# Mutating an antibody Fv against an HPr family phosphocarrier protein

The surface covered by the starting antibody is largely helical and rich in charge, with acidic side chains near its middle, basic ones to one side and short loops along its edge. It belongs to an HPr family phosphocarrier protein from Bacillales. Every structure and binding effect described here is computed, not measured.

Target sequence: MLSHTETMVRIVQEANEFQSSIVLKYNNKFIDAKSLLGLYTTMSDSEEYELHVNGTDAAEATKAMVQVFEKYGLRVKVAAS

Starting Fv: VH: EVQLQQSGPVLVKPGASVKISCKASGYDFDFYAIHWVRQSNGKSLEWIGRIRPSIGSISYKHNFKDKASLTVDKSSSTAYMELHSLTSEDSAVYYCARNQYYYWGQGTTLTVSS VL: QAVVTQESALTTSPGETVTLTCRSSTGAVTLRGNANWVQEKPDHLFTGLIAGDGTRNPGVPARFSGSLIGDKAALTITGAQTEDEAIYFCALLYDTTWVFGGGTKLTVL

Numbering is sequential along each chain, not by an antibody scheme, and binder residues are labelled heavy or light. Each round mutates the baseline, the best design so far, and is compared with it.

## Round 1: heavy F31L and light G52Q

Heavy F31, in CDR-H1, packs against target K71 and makes a backbone hydrogen bond to target R10, while light G52, in CDR-L2, grazes target N16. With both mutations, the binder is predicted to hold the target less firmly, and they are dropped. No reliable pose emerges, so either a lost aromatic ring or added bulk could be responsible.

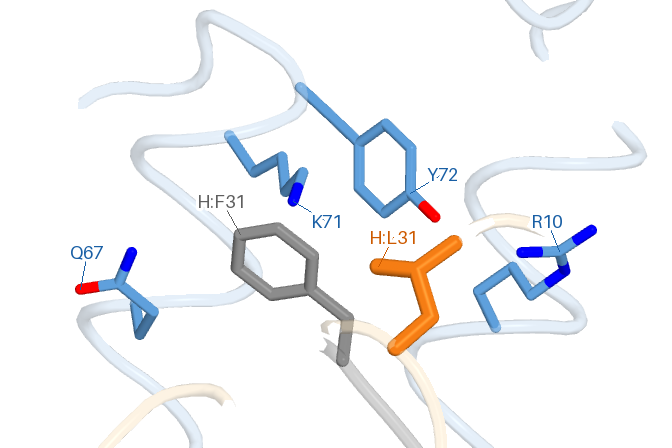
Heavy F31L near target R10, Q67, K71 and Y72, with the old side chain gray, the new one orange and target residues blue. Here and below, any dashes link polar atoms that lie close in one sampled model; the text follows the consensus of the predictions, so the two can differ.

## Round 2: light G52Y

The glycine beside target N16 now becomes tyrosine. Against the target, this makes for a worse binder in the prediction, and glycine stays. The pose is uncertain, but the position may lack room for a large side chain.

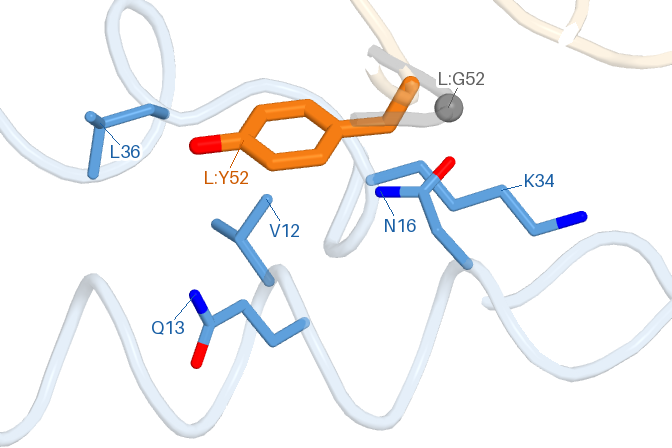
Light G52Y with target V12, Q13, N16, K34 and L36.

## Round 3: light L93S

Light L93, in CDR-L3, rests on target F18 and Q19. The computed verdict on serine is much worsened binding, so leucine is kept. Although the variant cannot be placed confidently, a small polar residue presumably fails to cover the phenylalanine ring as leucine does.

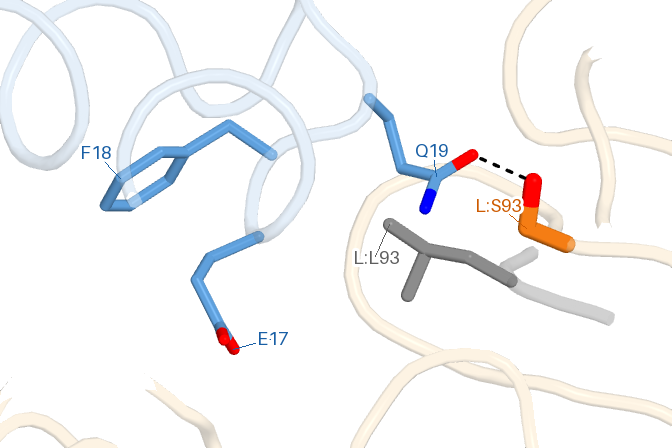
Light L93S beside target E17, F18 and Q19.

## Round 4: heavy F31S and R50Y

Heavy F31 lies against target K71, and heavy R50, in CDR-H2, forms a salt bridge with target E60. For this variant, predicted binding deteriorates sharply, and the baseline stands. With no dependable pose, lost packing and a lost charge pair are both plausible causes.

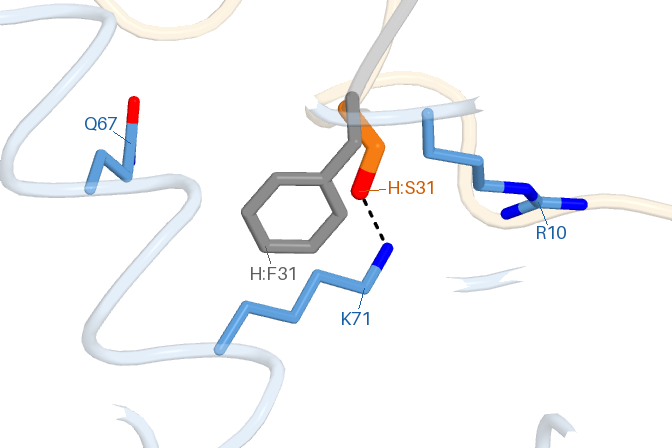
Heavy F31S near target R10, Q67 and K71.

## Round 5: heavy R52F and I55S

In CDR-H2, heavy R52 forms salt bridges with target E14, E17 and E60 and leans on F18, while heavy I55 packs against target K63, A64 and Q67. The pair amounts to a major downgrade in predicted binding and is discarded. Its contacts are unresolved, but phenylalanine cannot balance the glutamates, and serine offers little packing surface.

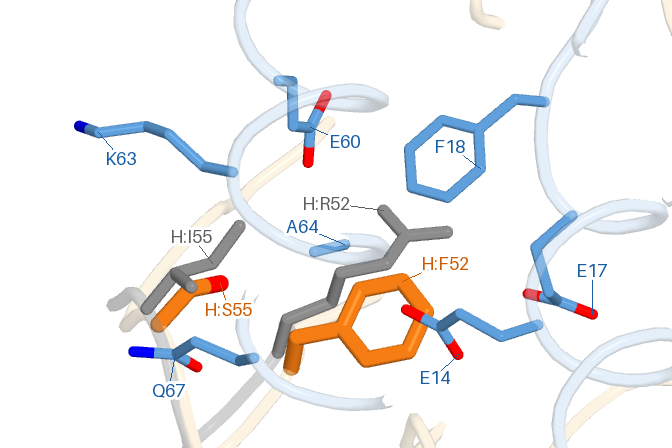
Heavy R52F and I55S, laid onto the baseline pose, with target E14, E17, F18, E60, K63, A64 and Q67.

## Round 6: heavy S57K

Heavy S57, also in CDR-H2, touches target E60 and hydrogen-bonds to it. Owing to the lysine, the modelled complex weakens greatly, so serine remains. No trustworthy pose explains this, but lysine may be too long for the space or be repelled by heavy R50 and R52, which already engage that glutamate.

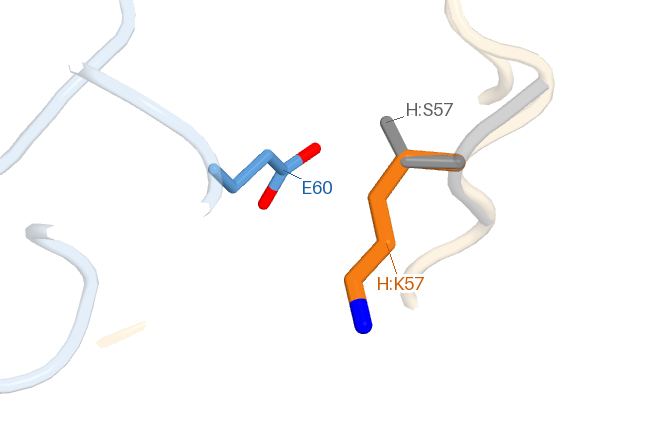
Heavy S57K, laid onto the baseline pose, beside target E60.

## Round 7: heavy A33M and light G52S

Heavy A33, in CDR-H1, only brushes target E17, as light G52 does target N16. With these mutations, the binder is expected to hold the target about as firmly as before, and neither is adopted.

The methionine packs on target E17 and F18, and the serine on N16. Meanwhile, heavy R52 loses target E17, E60 and F18, gains contact with A64 and a hydrogen bond to Q67, and approaches the like-charged R10. The new packing may simply offset the lost salt bridges.

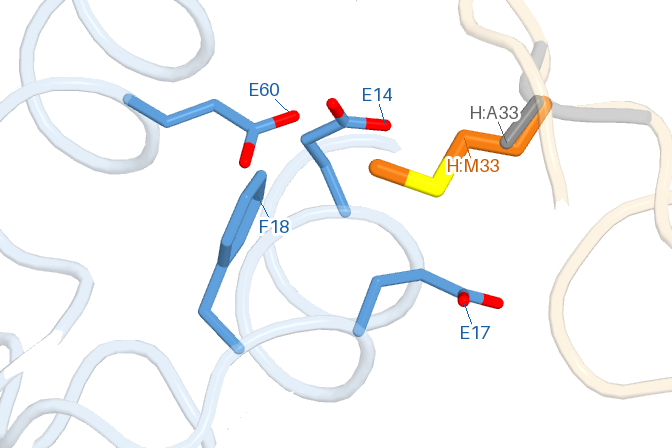
Heavy A33M among target E14, E17, F18 and E60.

## Round 8: heavy Y32I and light L93Q

Heavy Y32, in CDR-H1, lies against target R10, and light L93 covers target F18 and Q19. Replacing them makes for a poorer predicted binder, and both are retained. The pose is unsettled; the cost could come from removing a ring beside the arginine, placing an amide beside the phenylalanine, or both.

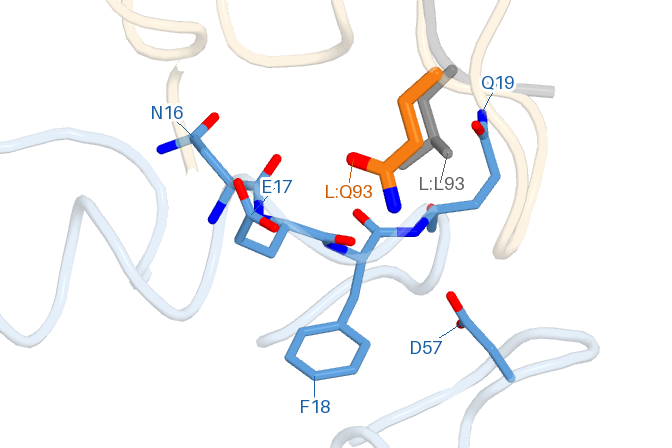
Light L93Q, laid onto the baseline pose, with target N16, E17, F18, Q19 and D57.

## Round 9: heavy D28L and light L93I

Heavy D28, in CDR-H1, pairs with target K71, while light L93 packs on target F18 and Q19. The predicted verdict is far worse binding, leaving the baseline unchanged. Leucine cannot form the salt bridge, and isoleucine branches closer to the backbone than the leucine it replaces. No credible pose is found, and the two effects cannot be separated.

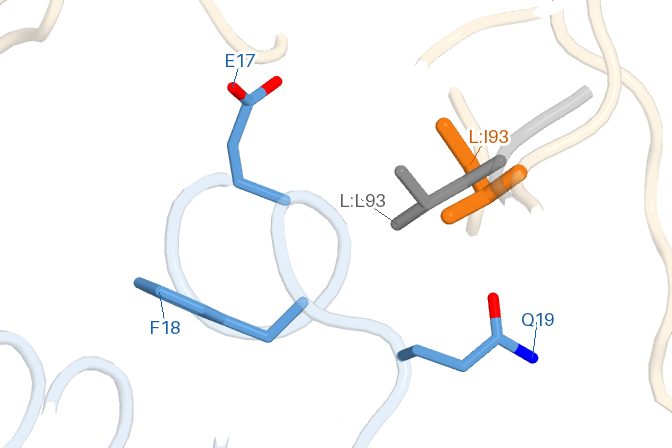
Light L93I, laid onto the baseline pose, beside target E17, F18 and Q19.

## Round 10: light W98Y

Light W98, in CDR-L3, makes only glancing contact with target N16 and E17. For the tyrosine variant, computed binding deteriorates, and tryptophan stays. The new pose is unreliable, and such faint contacts do not explain the loss. Tryptophan here may instead support the pairing of the heavy and light chains.

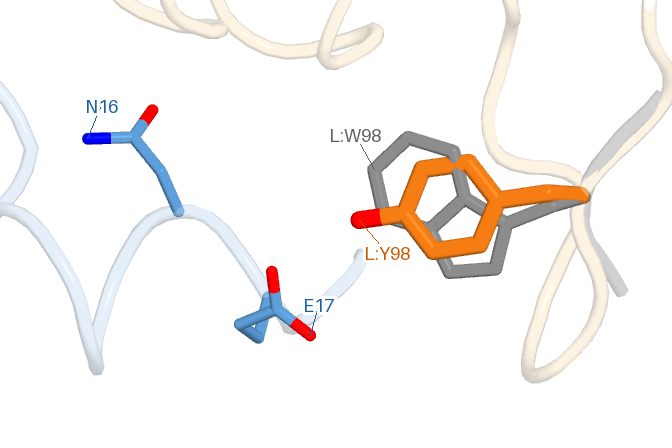
Light W98Y near target N16 and E17.

## Round 11: heavy I55E and light D95T

Heavy I55 sits on target K63, A64 and Q67, and light D95, in CDR-L3, hydrogen-bonds to target T56. These mutations count as a steep downgrade to modelled binding and are set aside. The arrangement is uncertain, but glutamate may suit a packing site near acidic target E60 poorly, and threonine may not preserve the hydrogen bond.

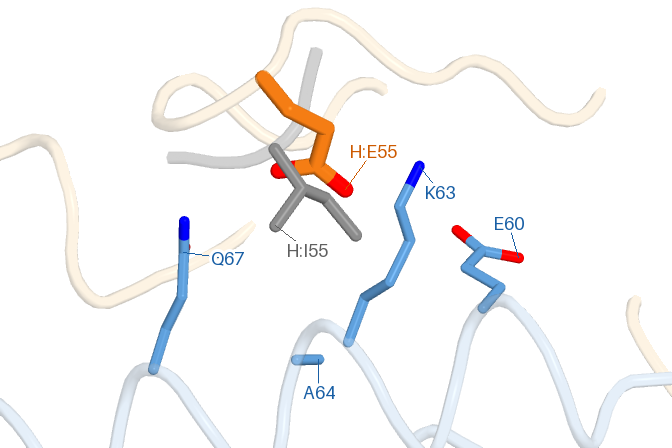
Heavy I55E, laid onto the baseline pose, with target E60, K63, A64 and Q67.

## Round 12: heavy R52S and I55T

Heavy R52 engages target E14, E17, E60 and F18, with heavy I55 on the adjoining target helix. Owing to this pair, the predicted complex weakens, and the baseline holds. No clear pose results. As in round 5, positive charge and nonpolar surface disappear together, so neither can be blamed alone.

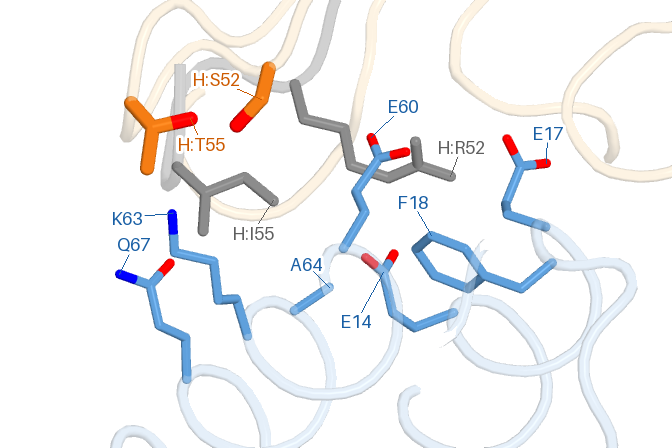
Heavy R52S and I55T, laid onto the baseline pose, with target E14, E17, F18, E60, K63, A64 and Q67.

## Round 13: light T55I

Light T55, in CDR-L2, has no consistent contact with the target. With isoleucine, the binder is predicted to hold the target far more firmly, and this becomes the baseline.

Light I55 packs on target V12 and L36. Light D53 also gains contact with target S35, while light L93 releases target Q19. Swapping a hydroxyl for hydrocarbon probably lets the loop bury a hydrophobic patch, extending the interface while leaving its salt bridges intact.

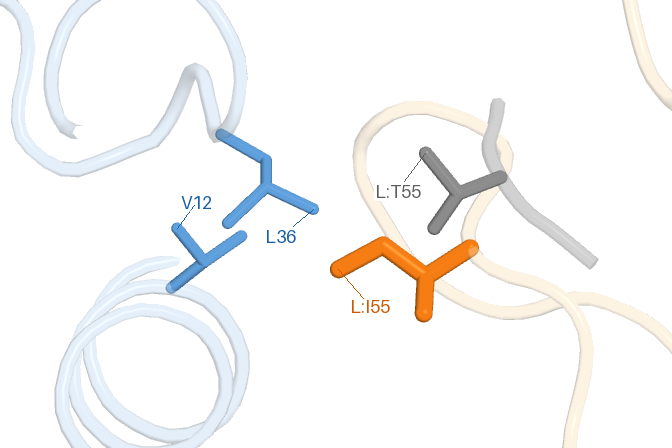
Light T55I against target V12 and L36.

## Round 14: heavy S54Q and N99L

Heavy S54, in CDR-H2, hydrogen-bonds to target Q67, and heavy N99, in CDR-H3, packs on target E17. Together, the mutations make for a better predicted binder, and both join light T55I in the baseline.

The glutamine trades the hydrogen bond for packing on target Q67, and the leucine contacts target Q13 as well as E17. Both may help by covering the carbon stems of polar side chains, though their separate contributions are unknown.

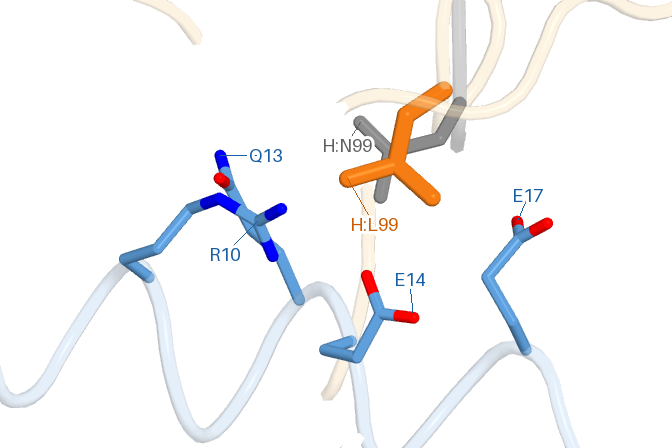
Heavy N99L among target R10, Q13, E14 and E17.

## Round 15: heavy I55L and Y102S

In the current baseline, heavy I55 packs only on target K63, and heavy Y102, in CDR-H3, has no lasting target contact. The computed verdict is improved binding, and both mutations are carried forward.

The leucine spans target K63, A64 and Q67, while the serine makes no stable contact. The salt bridge to target E17 passes from heavy R52 to heavy R50. A closer fit of leucine to the helix is a plausible explanation, but an indirect effect of the serine cannot be excluded.

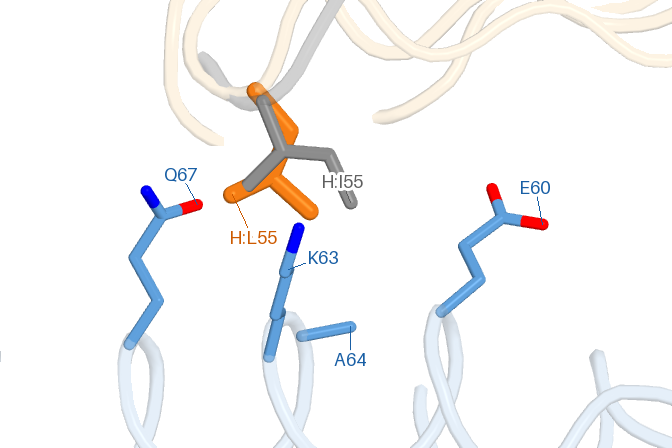
Heavy I55L with target E60, K63, A64 and Q67.

## The resulting design

The best design combines light T55I with heavy S54Q, I55L, N99L and Y102S. Its interface is modelled with confidence, and its predicted binding is far better than that of the starting Fv.

Final Fv: VH: EVQLQQSGPVLVKPGASVKISCKASGYDFDFYAIHWVRQSNGKSLEWIGRIRPQLGSISYKHNFKDKASLTVDKSSSTAYMELHSLTSEDSAVYYCARLQYSYWGQGTTLTVSS VL: QAVVTQESALTTSPGETVTLTCRSSTGAVTLRGNANWVQEKPDHLFTGLIAGDGIRNPGVPARFSGSLIGDKAALTITGAQTEDEAIYFCALLYDTTWVFGGGTKLTVL

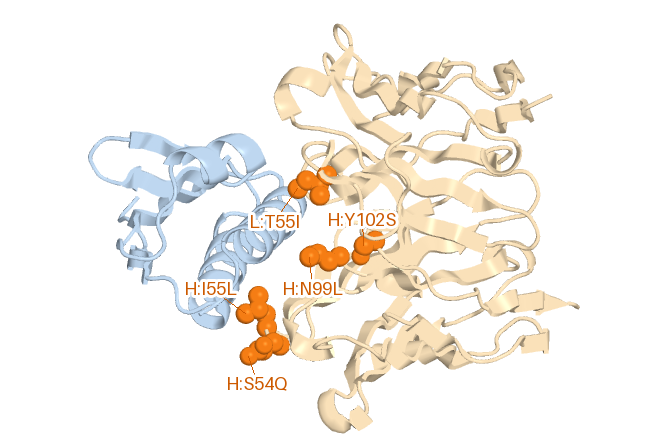
The whole final complex, with the target pale blue, the binder pale orange and side chains that differ from the start as orange spheres.

## What this target wants from a binder

The predictions favor a charged, hydrogen-bonded centre with nonpolar packing around it. Arginines at heavy 50 and 52 meet target E14, E17 and E60, supported by hydrogen bonds from heavy H35 and Q100 to E17 and from the small heavy S57 to E60. On the basic side, heavy D28 pairs with target K71, and aromatic heavy F31 and Y32 cover target K71 and R10.

The clearest predicted gain comes from isoleucine at light 55, which finally contacts target V9, V12 and L36. Leucine is favored at light 93, on target F18, and features in the improved designs at heavy 55, on target K63, A64 and Q67, and at heavy 99, on target R10, Q13 and E17.

The predictions argue against a large residue at light 52, lysine at heavy 57, serine at light 93 and tyrosine at light 98. Less certainly, since these changes come only in pairs, they also discourage removing the central arginines, the CDR-H1 aromatics or heavy D28, or making heavy 55 polar.